The binder covers a patch of strands and loops on a putative head-tail joining protein from Acidovorax radicis, a surface that mixes hydrophobic side chains with polar groups and exposed backbone. Every structure and outcome here is computed, not measured: effects on binding are read from models of the complex.

Target sequence: MQAGRISLKCLLQQPSGAVDELQQPIPDDWVTIAEPWCDPVSQSGIEAIRAGADTSVVRVSMGMRARAGVTAAMRLVGKYSGTVYQIEAVLPDNRDRSRMFLVCKVVS

Starting design, a 64-residue minibinder with three helices: MEITEEMLEKAYILLEEIMKENEAKEPLQMYIDMALSKALPNVDVKDSKEVTRIFMEYVKRKAQ

Computed backbone of the complex, before any changes:
């Protein structure tokens, strides 16, 4: 558990792979594969400018313990609030190899 | 899981502290997640929605 940072439990989820009668993926059917502690870093003004200055889109970088297999097809969900954080990028922490960052768009 | 008044008060104190330290600049839902994650770390995922509902009712009562 990290000291000195505000963190929350999230659900790390991937698509279930389930399909309907037409062999089409069932939308919004997710499987939780982990419950990481995530350290949010609010988007700075510089990051908002880089993202094309669309201030209606809220982005959060979520720091967590490094793990293999995290992809942009996955999402984080706030364990209690149910807030969905769609993963847009998976980045290593260049200052601490035991950590990683997930650049997320807040969807709900 | 049985949610006690003591658990709710612990989470509420944390919520106020976290919001004060961050000048309440983040969405409320994020602070709710932070407070409940720290106060109730062992809640099973299947119960998390109900726990959150109960806590939000508690917060409304305390704000009156």
């Amino acid at each position: 558990m990290q000291a000195g940072r505000i963190s929350l439990k999230c659900l790390l989820q991937q698509p279930s792979g389930a399909v309907d009668e037409l062999q089409q993926p069932i939308p919004d059917d997710w499987v939780t594969i982990a419950e990481p502690w995530c350290d949010p870093v609010s988007q700075s003004g510089i990051e908002a400018i880089r993202a094309g200055a669309d201030t209606s889109v809220v982005r959060v970088s979520m720091g967590m313990r490094a793990r293999a297999g995290v992809t942009a097809a996955m999402r984080l969900v706030g364990k209690y609030s149910g807030t969905v954080y769609q993963i847009e990028a998976v980045l290593p922490d260049n200052r601490d190899r035991s950590r990683m960052f997930l650049v997320c768009k807040v969807v709900s | 899981m049985e949610i006690t008044e003591e658990m709710l008060e612990k989470a509420y104190i944390l919520l106020e502290e976290i919001m004060k330290e961050n000048e309440a600049k983040e969405p409320l839902q994020m602070y709710i997640d932070m407070a409940l994650s720290k106060a109730l770390p062992n809640v099973d995922v299947k119960d998390s929605k109900e726990v959150t509902r109960i806590f939000m009712e508690y917060v409304k009562r305390k704000a009156q």

The binder's second helix lies across the target's Ile6, Leu8, Trp37 and Pro40. Along with the next loop and the third helix, it also surrounds the target loop holding Lys79, Tyr80 and Ser81. Each step edits the running best, initially the starting design, and is compared with it. Edited residues always belong to the binder.

## Step 1: Asp33 and Ser48

Weaker or stronger: the binder with Asp33→Leu and Ser48→Asn?

Prediction: Much weaker. Asp33, in the second helix, hydrogen-bonds to the target's Ser81 and to the backbone of Tyr80 and Ser81, which a leucine side chain cannot do. Ser48, in the third helix, bonds to the target's Lys79 backbone. The variant has no reliable modelled pose, and either edit could be responsible.

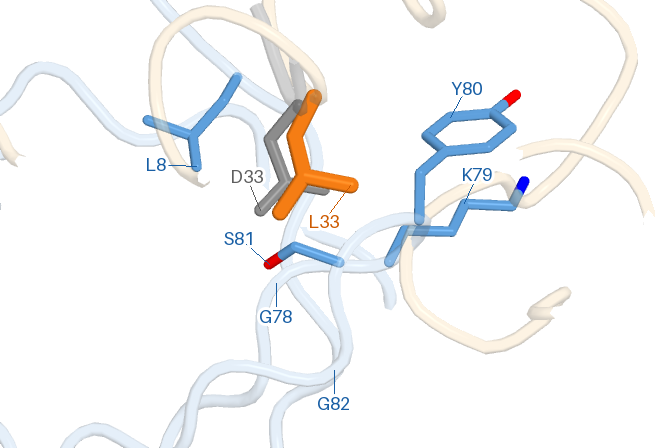
Asp33→Leu, overlaid on the earlier pose near the target's Leu8, Tyr80 and Ser81, with the old side chain gray, the new one orange and target residues blue. Throughout, dashed lines are the polar contacts of just the one model drawn; a bond that most other predictions lack is treated as absent in the text.

## Step 2: Leu36 and Thr52

Assume Leu36→Ile and Thr52→Lys are introduced. Is binding predicted to drop?

Prediction: Yes, sharply. Leu36 in the second helix and Thr52 in the third both rest against the target's Tyr80, and Thr52 hydrogen-bonds to its backbone. Earlier branching in isoleucine, or lysine's length and charge, may spoil that fit, but the new pose is too uncertain to tell.

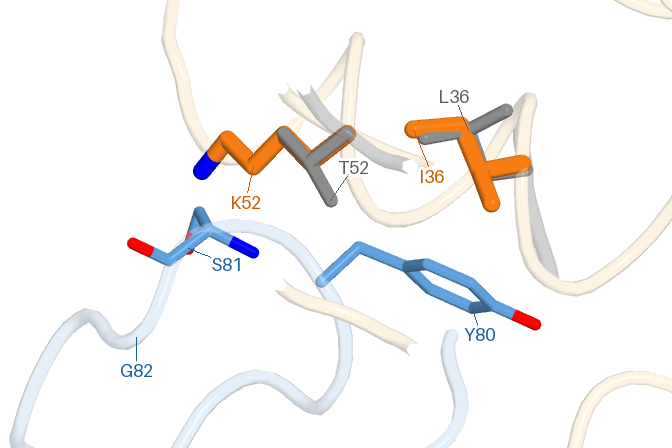
Leu36→Ile and Thr52→Lys, overlaid on the earlier pose by the target's Tyr80, Ser81 and Gly82.

## Step 3: Asp33, Leu40 and Ser48

Does the variant with Asp33→Tyr, Leu40→Phe and Ser48→Met hold on to the target more tightly?

Prediction: Seemingly not; its grip loosens greatly. All three original residues hydrogen-bond to the target's Lys79–Ser81 loop, the binder's Leu40 doing so from a loop through its backbone. Each replacement is larger, so crowding is plausible, though no dependable pose emerges.

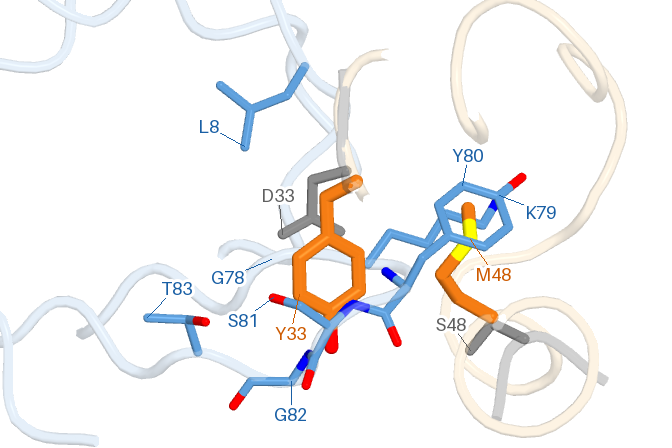
Asp33→Tyr and Ser48→Met, overlaid on the earlier pose by the target's Leu8 and Gly78–Thr83.

## Step 4: Asn22, Met34 and Val45

Weaker or stronger: the binder with Asn22→Val, Met34→Trp and Val45→Tyr?

Prediction: Weaker. Met34, in the second helix, nestles among the target's Ile6, Leu8 and Pro40. Tryptophan keeps Ile6 and reaches Ser7 but loses the other two, suggesting that a flexible chain suits this hydrophobic spot better. Val22 meets the target's Arg50, and Tyr45 adds its Thr32 and Glu35 to an existing Leu11 contact, while the binder's Glu26 loses its bond to the target's Ser42. The starting design remains the running best.

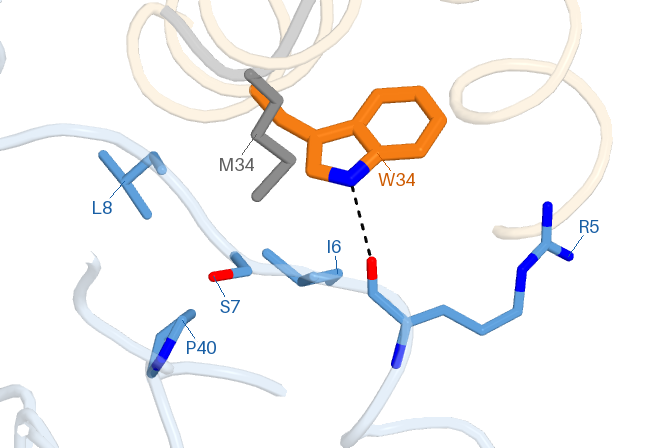
Met34→Trp beside the target's Ile6, Ser7, Leu8 and Pro40.

## Step 5: Glu23 and Ser48

Assume Glu23→Gly and Ser48→Ala are introduced. Is binding predicted to drop?

Prediction: No, it is predicted to rise. Alanine gives up serine's hydrogen bond to the target's Lys79 backbone yet stays against Lys79 and Tyr80, so that bond appears dispensable. Loop position 23 has no lasting target contact before or after. The contacts do not explain the gain, and neither edit alone can claim it. Both are carried into the new running best.

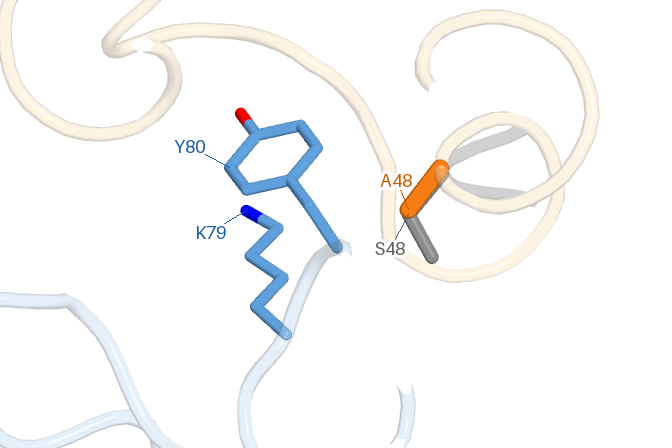
Ser48→Ala beside the target's Lys79 and Tyr80.

## Step 6: Gln29 and Asp33

Does the variant with Gln29→Leu and Asp33→Thr hold on more tightly?

Prediction: Seemingly not; its grip is far looser. Gln29, in the second helix, lies against the target's Ser81, and leucine removes its polar tip. Threonine is polar but uncharged, and probably cannot reproduce aspartate's bonds to the target loop. The model cannot place this variant with confidence.

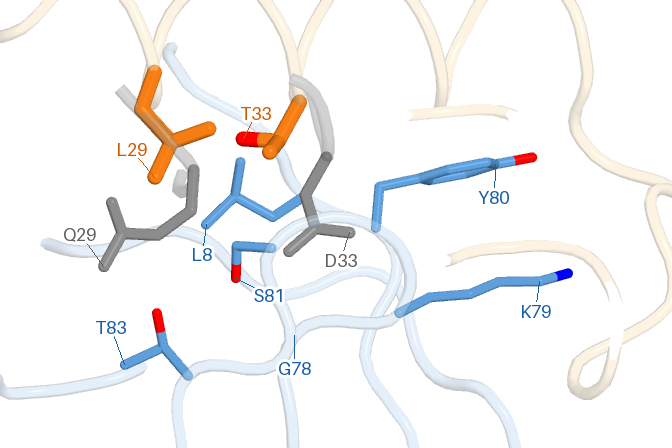
Gln29→Leu and Asp33→Thr near the target's Leu8, Tyr80, Ser81 and Thr83.

## Step 7: Glu26 and Asp33

Weaker or stronger: the binder with Glu26→Met and Asp33→Leu?

Prediction: Much weaker, with no trustworthy pose. Methionine cannot match the hydrogen bond from loop residue Glu26 to the target's Ser42. Leu33 has now accompanied a large loss with different partners, which casts suspicion on removing the aspartate.

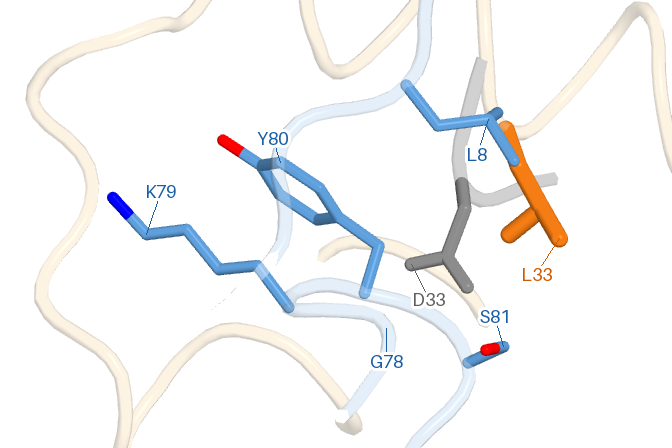
Asp33→Leu beside the target's Leu8 and Gly78–Ser81.

## Step 8: Gln29, Leu36 and Ala48

Assume Gln29→His, Leu36→His and Ala48→Leu are introduced. Is binding predicted to drop?

Prediction: Yes, steeply. Histidines replace residues touching the target's Ser81 and Tyr80, and leucine adds bulk where alanine sits against its Lys79 and Tyr80. As with asparagine and methionine, position 48 may lack room, but the uncertain pose and companion edits leave that an inference.

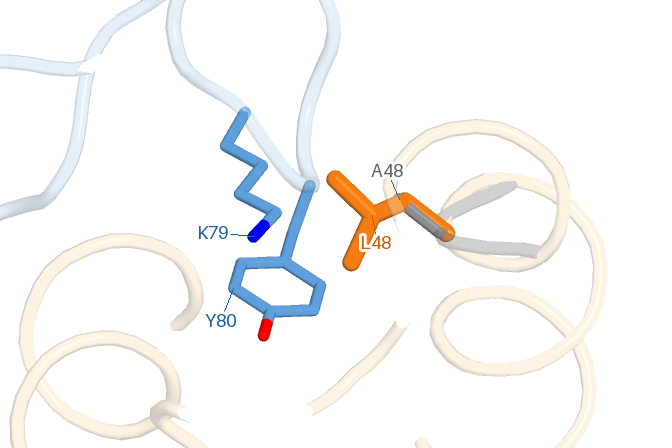
Ala48→Leu, overlaid on the earlier pose by the target's Lys79 and Tyr80.

## Step 9: Lys10, Ile18 and Gln29

Does the variant with Lys10→Arg, Ile18→Tyr and Gln29→Asn hold on more tightly?

Prediction: Seemingly not; its grip stays similar. The shorter Asn29 still touches the target's Ser81 and adds a hydrogen bond to Thr83. Positions 10 and 18, in the first helix, make no sustained contact in either design. An extra bond need not bring a net gain, and the edits are not kept.

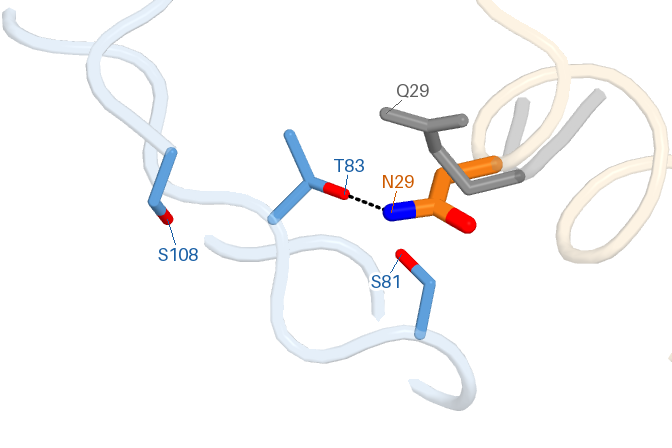
Gln29→Asn near the target's Ser81, Thr83 and Ser108.

## Step 10: Ile18, Gln29 and Lys38

Weaker or stronger: the binder with Ile18→Tyr, Gln29→Asn and Lys38→Arg?

Prediction: Neither. Asn29 again bonds to the target's Thr83, while Tyr18 only grazes its Arg5 and Ile6. In the second helix, Arg38 brushes the target's Trp37 as lysine does, and also Arg5. The binder's Glu26 loses its bond to the target's Ser42, perhaps offsetting the new one. The running best stands.

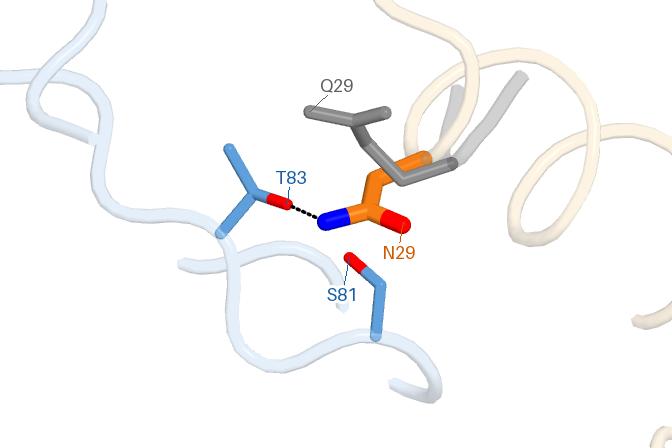
Gln29→Asn beside the target's Ser81 and Thr83.

## Step 11: Glu21, Ser37 and Leu40

Assume Glu21→Asp, Ser37→Asn and Leu40→Tyr are introduced. Is binding predicted to drop?

Prediction: Yes, by a wide margin. The binder's Ser37, in the second helix, fits against the target's Leu8, Lys9 and Trp37 and bonds to the Lys9 backbone. Asparagine loses that bond and Leu8, touching Tyr80 instead. The binder's Tyr40 keeps the backbone bond to the target's Tyr80, and position 21 has no steady contact either way. The disturbed serine site is a plausible cause.

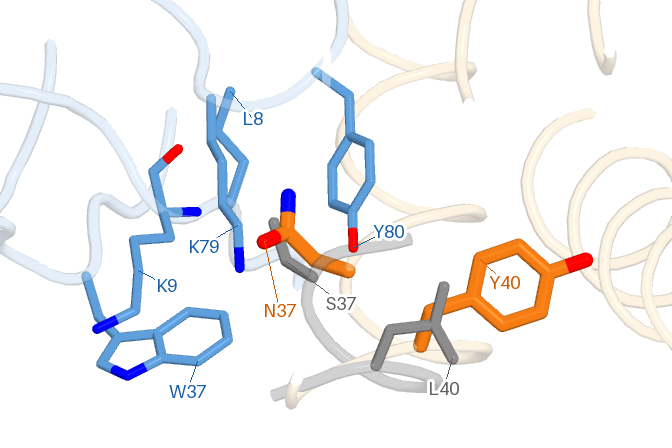
Ser37→Asn and Leu40→Tyr among the target's Leu8, Lys9, Trp37, Lys79 and Tyr80.

## Step 12: Glu26, Gln29 and Glu57

Does the variant with Glu26→Phe, Gln29→Asn and Glu57→Ala hold on more tightly?

Prediction: Seemingly yes. Phe26 trades the bond to the target's Ser42 for contact with Pro40 and Val41, hydrophobic partners suited to an aromatic ring. Asn29 bonds to the target's Thr83, and the binder's Lys38 now reaches the target's Arg5 and Ser7 backbone. Position 57, in the third helix, stays clear of the interface. Since Asn29 appears earlier without a gain, Phe26 is a likely contributor, though it is not isolated. All three edits enter the running best.

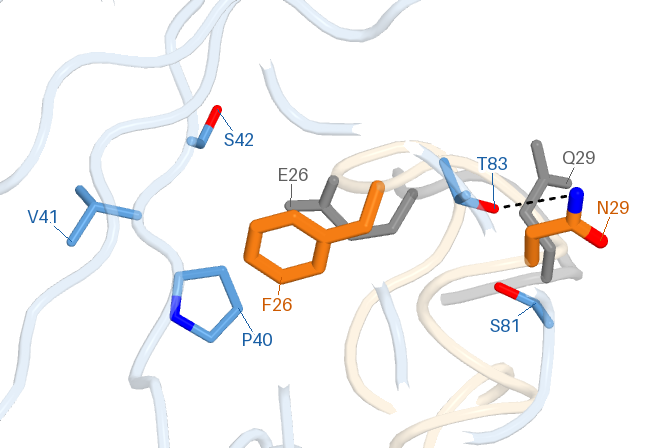
Glu26→Phe and Gln29→Asn by the target's Pro40, Val41, Ser42, Ser81 and Thr83.

## Step 13: Glu17, Asp33 and Lys38

Weaker or stronger: the binder with Glu17→Arg, Asp33→Met and Lys38→Arg?

Prediction: Much weaker. Met33 touches the target's Tyr80 and Ser81 but makes none of aspartate's hydrogen bonds, and the binder's Asn29 loses the target's Ser81 and Thr83. Of lysine's bonds to the target's Gly4, Arg5 and Ser7 backbone, Arg38 keeps only the one to Arg5. Arg17 loses a faint contact with that same residue. New contacts elsewhere apparently cannot replace these polar anchors.

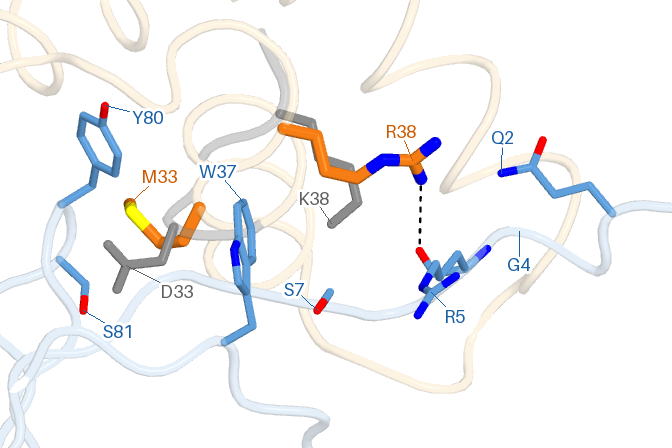
Asp33→Met and Lys38→Arg near the target's Gly4, Arg5, Ser7, Tyr80 and Ser81.

## Step 14: Glu17 and Lys25

Assume Glu17→Asp and Lys25→Arg are introduced. Is binding predicted to drop?

Prediction: No, it should stay about level. The shorter Asp17, in the first helix, loses a glancing contact with the target's Arg5, and loop residue Arg25 skims the target's Ser42 as lysine does. Both edits preserve charge at the rim, which probably explains the small effect. Neither is kept.

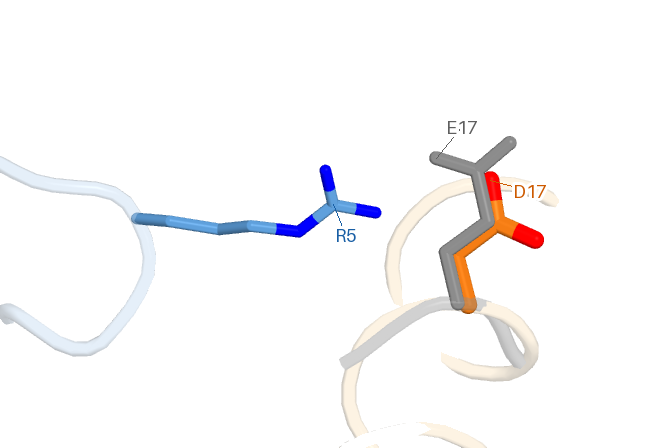
Glu17→Asp near the target's Arg5.

## Step 15: Ser37, Val43 and Val51

Does the variant with Ser37→Asp, Val43→Asp and Val51→Thr hold on more tightly?

Prediction: Seemingly not; its grip loosens. Asp37 retains serine's contacts, including the bond to the target's Lys9 backbone. In the binder's loop, however, Asp43 loses valine's contact with the target's Tyr80 and its backbone bond to Lys79. Thr51, in the third helix, still touches Tyr80, while the binder's Val45 leaves the target's Leu11. Added charge and polarity may suit the surroundings of the tyrosine ring poorly.

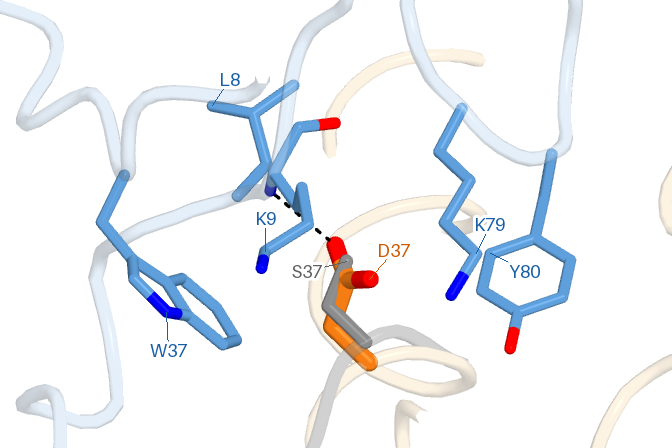
Ser37→Asp among the target's Leu8, Lys9, Trp37, Lys79 and Tyr80.

## Step 16: Leu36 and Ala48

Weaker or stronger: the binder with Leu36→Lys and Ala48→Gly?

Prediction: Much weaker. Lys36 stays against the target's Tyr80 and even bonds to its backbone, but Gly48 only skims the loop that alanine rests on. The binder's Asn29 loses the target's Ser81 and Thr83, and its Met34 loses Leu8. Removing the methyl group, which can also destabilize a helix, or adding charge beside Tyr80 may shift the fit.

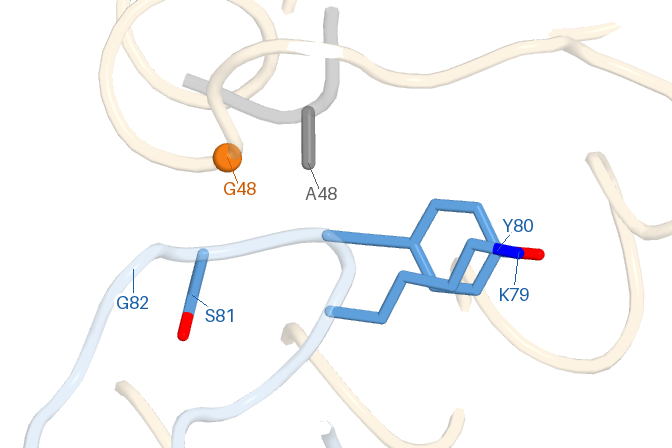
Ala48→Gly by the target's Lys79–Gly82, with the old binder overlaid on the new pose.

## Step 17: Ile18 and Ala24

Assume Ile18→Met and Ala24→Gly are introduced. Is binding predicted to drop?

Prediction: No, it is expected to hold steady. Met18 grazes the target's Arg5 like isoleucine, and loop position 24 makes no lasting contact. The target's Ser7 gains a contact with the binder's Met34 but loses its bond to Lys38. These peripheral positions seem tolerant, and the running best is unchanged.

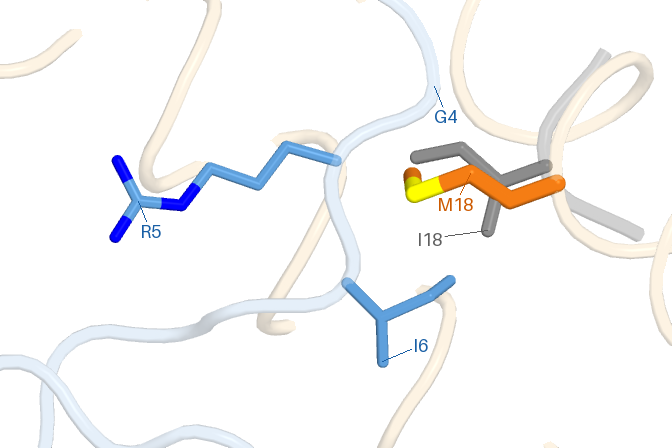
Ile18→Met near the target's Gly4, Arg5 and Ile6.

## Step 18: Pro27, Asp33 and Ser37

Does the variant with Pro27→Leu, Asp33→Asn and Ser37→Trp hold on more tightly?

Prediction: Seemingly not; its grip loosens greatly, and no convincing pose is found. Loop residue Pro27 only brushes the target's Val58. Asparagine keeps aspartate's shape but swaps a hydrogen-bond acceptor for a donor and loses the charge, while tryptophan is probably too large for serine's place by the target's Leu8 and Lys9. Their effects cannot be separated.

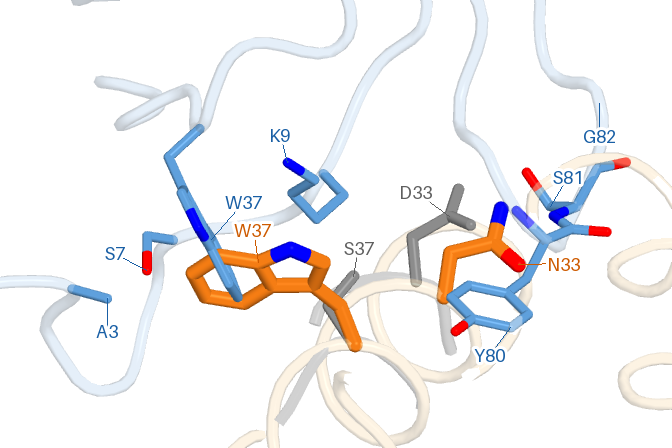
Asp33→Asn and Ser37→Trp, overlaid on the earlier pose near the target's Lys9, Trp37, Tyr80 and Ser81.

## The resulting design

The overall best comes from step 12 and carries Glu23→Gly, Glu26→Phe, Gln29→Asn, Ser48→Ala and Glu57→Ala. It is predicted to bind far better than the start, through a confidently modelled interface that also includes a salt bridge from the binder's Glu21 to the target's Arg5.

Final sequence: MEITEEMLEKAYILLEEIMKENGAKFPLNMYIDMALSKALPNVDVKDAKEVTRIFMAYVKRKAQ

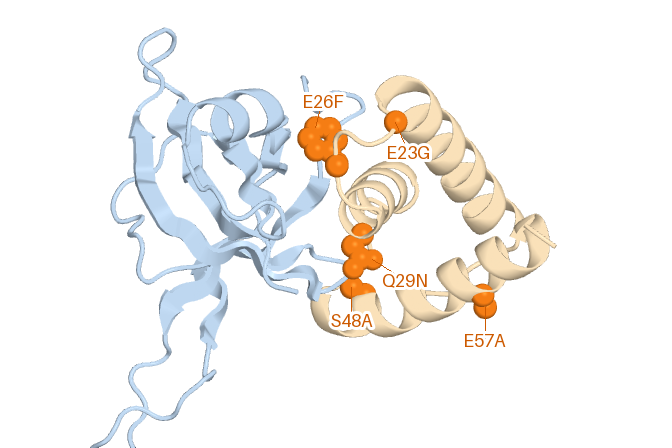
The whole final complex, with the target pale blue, the binder pale orange and side chains that differ from the start as orange spheres.

## What this target wants

At the target's Lys79–Ser81 loop, the predictions favor keeping the binder's Asp33 as a hydrogen-bond acceptor. Every variant replacing it fares far worse, although each carries other edits too. Around the target's Tyr80 they favor compact, uncharged side chains: the binder's Leu36, Val43, Ala48, Val51 and Thr52, supported by backbone bonds from its Leu40 and Val43. At position 48, alanine and serine are accommodated, while larger residues and glycine appear only in much poorer variants.

Over the target's Ile6, Leu8, Pro40 and Val41, the models favor hydrophobic cover from the binder's flexible Met30 and Met34 and aromatic Phe26. The binder's small Ser37 and long Lys38 bond to backbone near the target's N-terminus, and its Asn29 reaches the target's Thr83.

The predictions discourage giving up the Asp33 bonds, enlarging the binder's positions 34, 37 or 48, and placing new charge around the target's Tyr80. Edits at the rim, such as those at binder positions 18, 24 and 25, are expected to change little.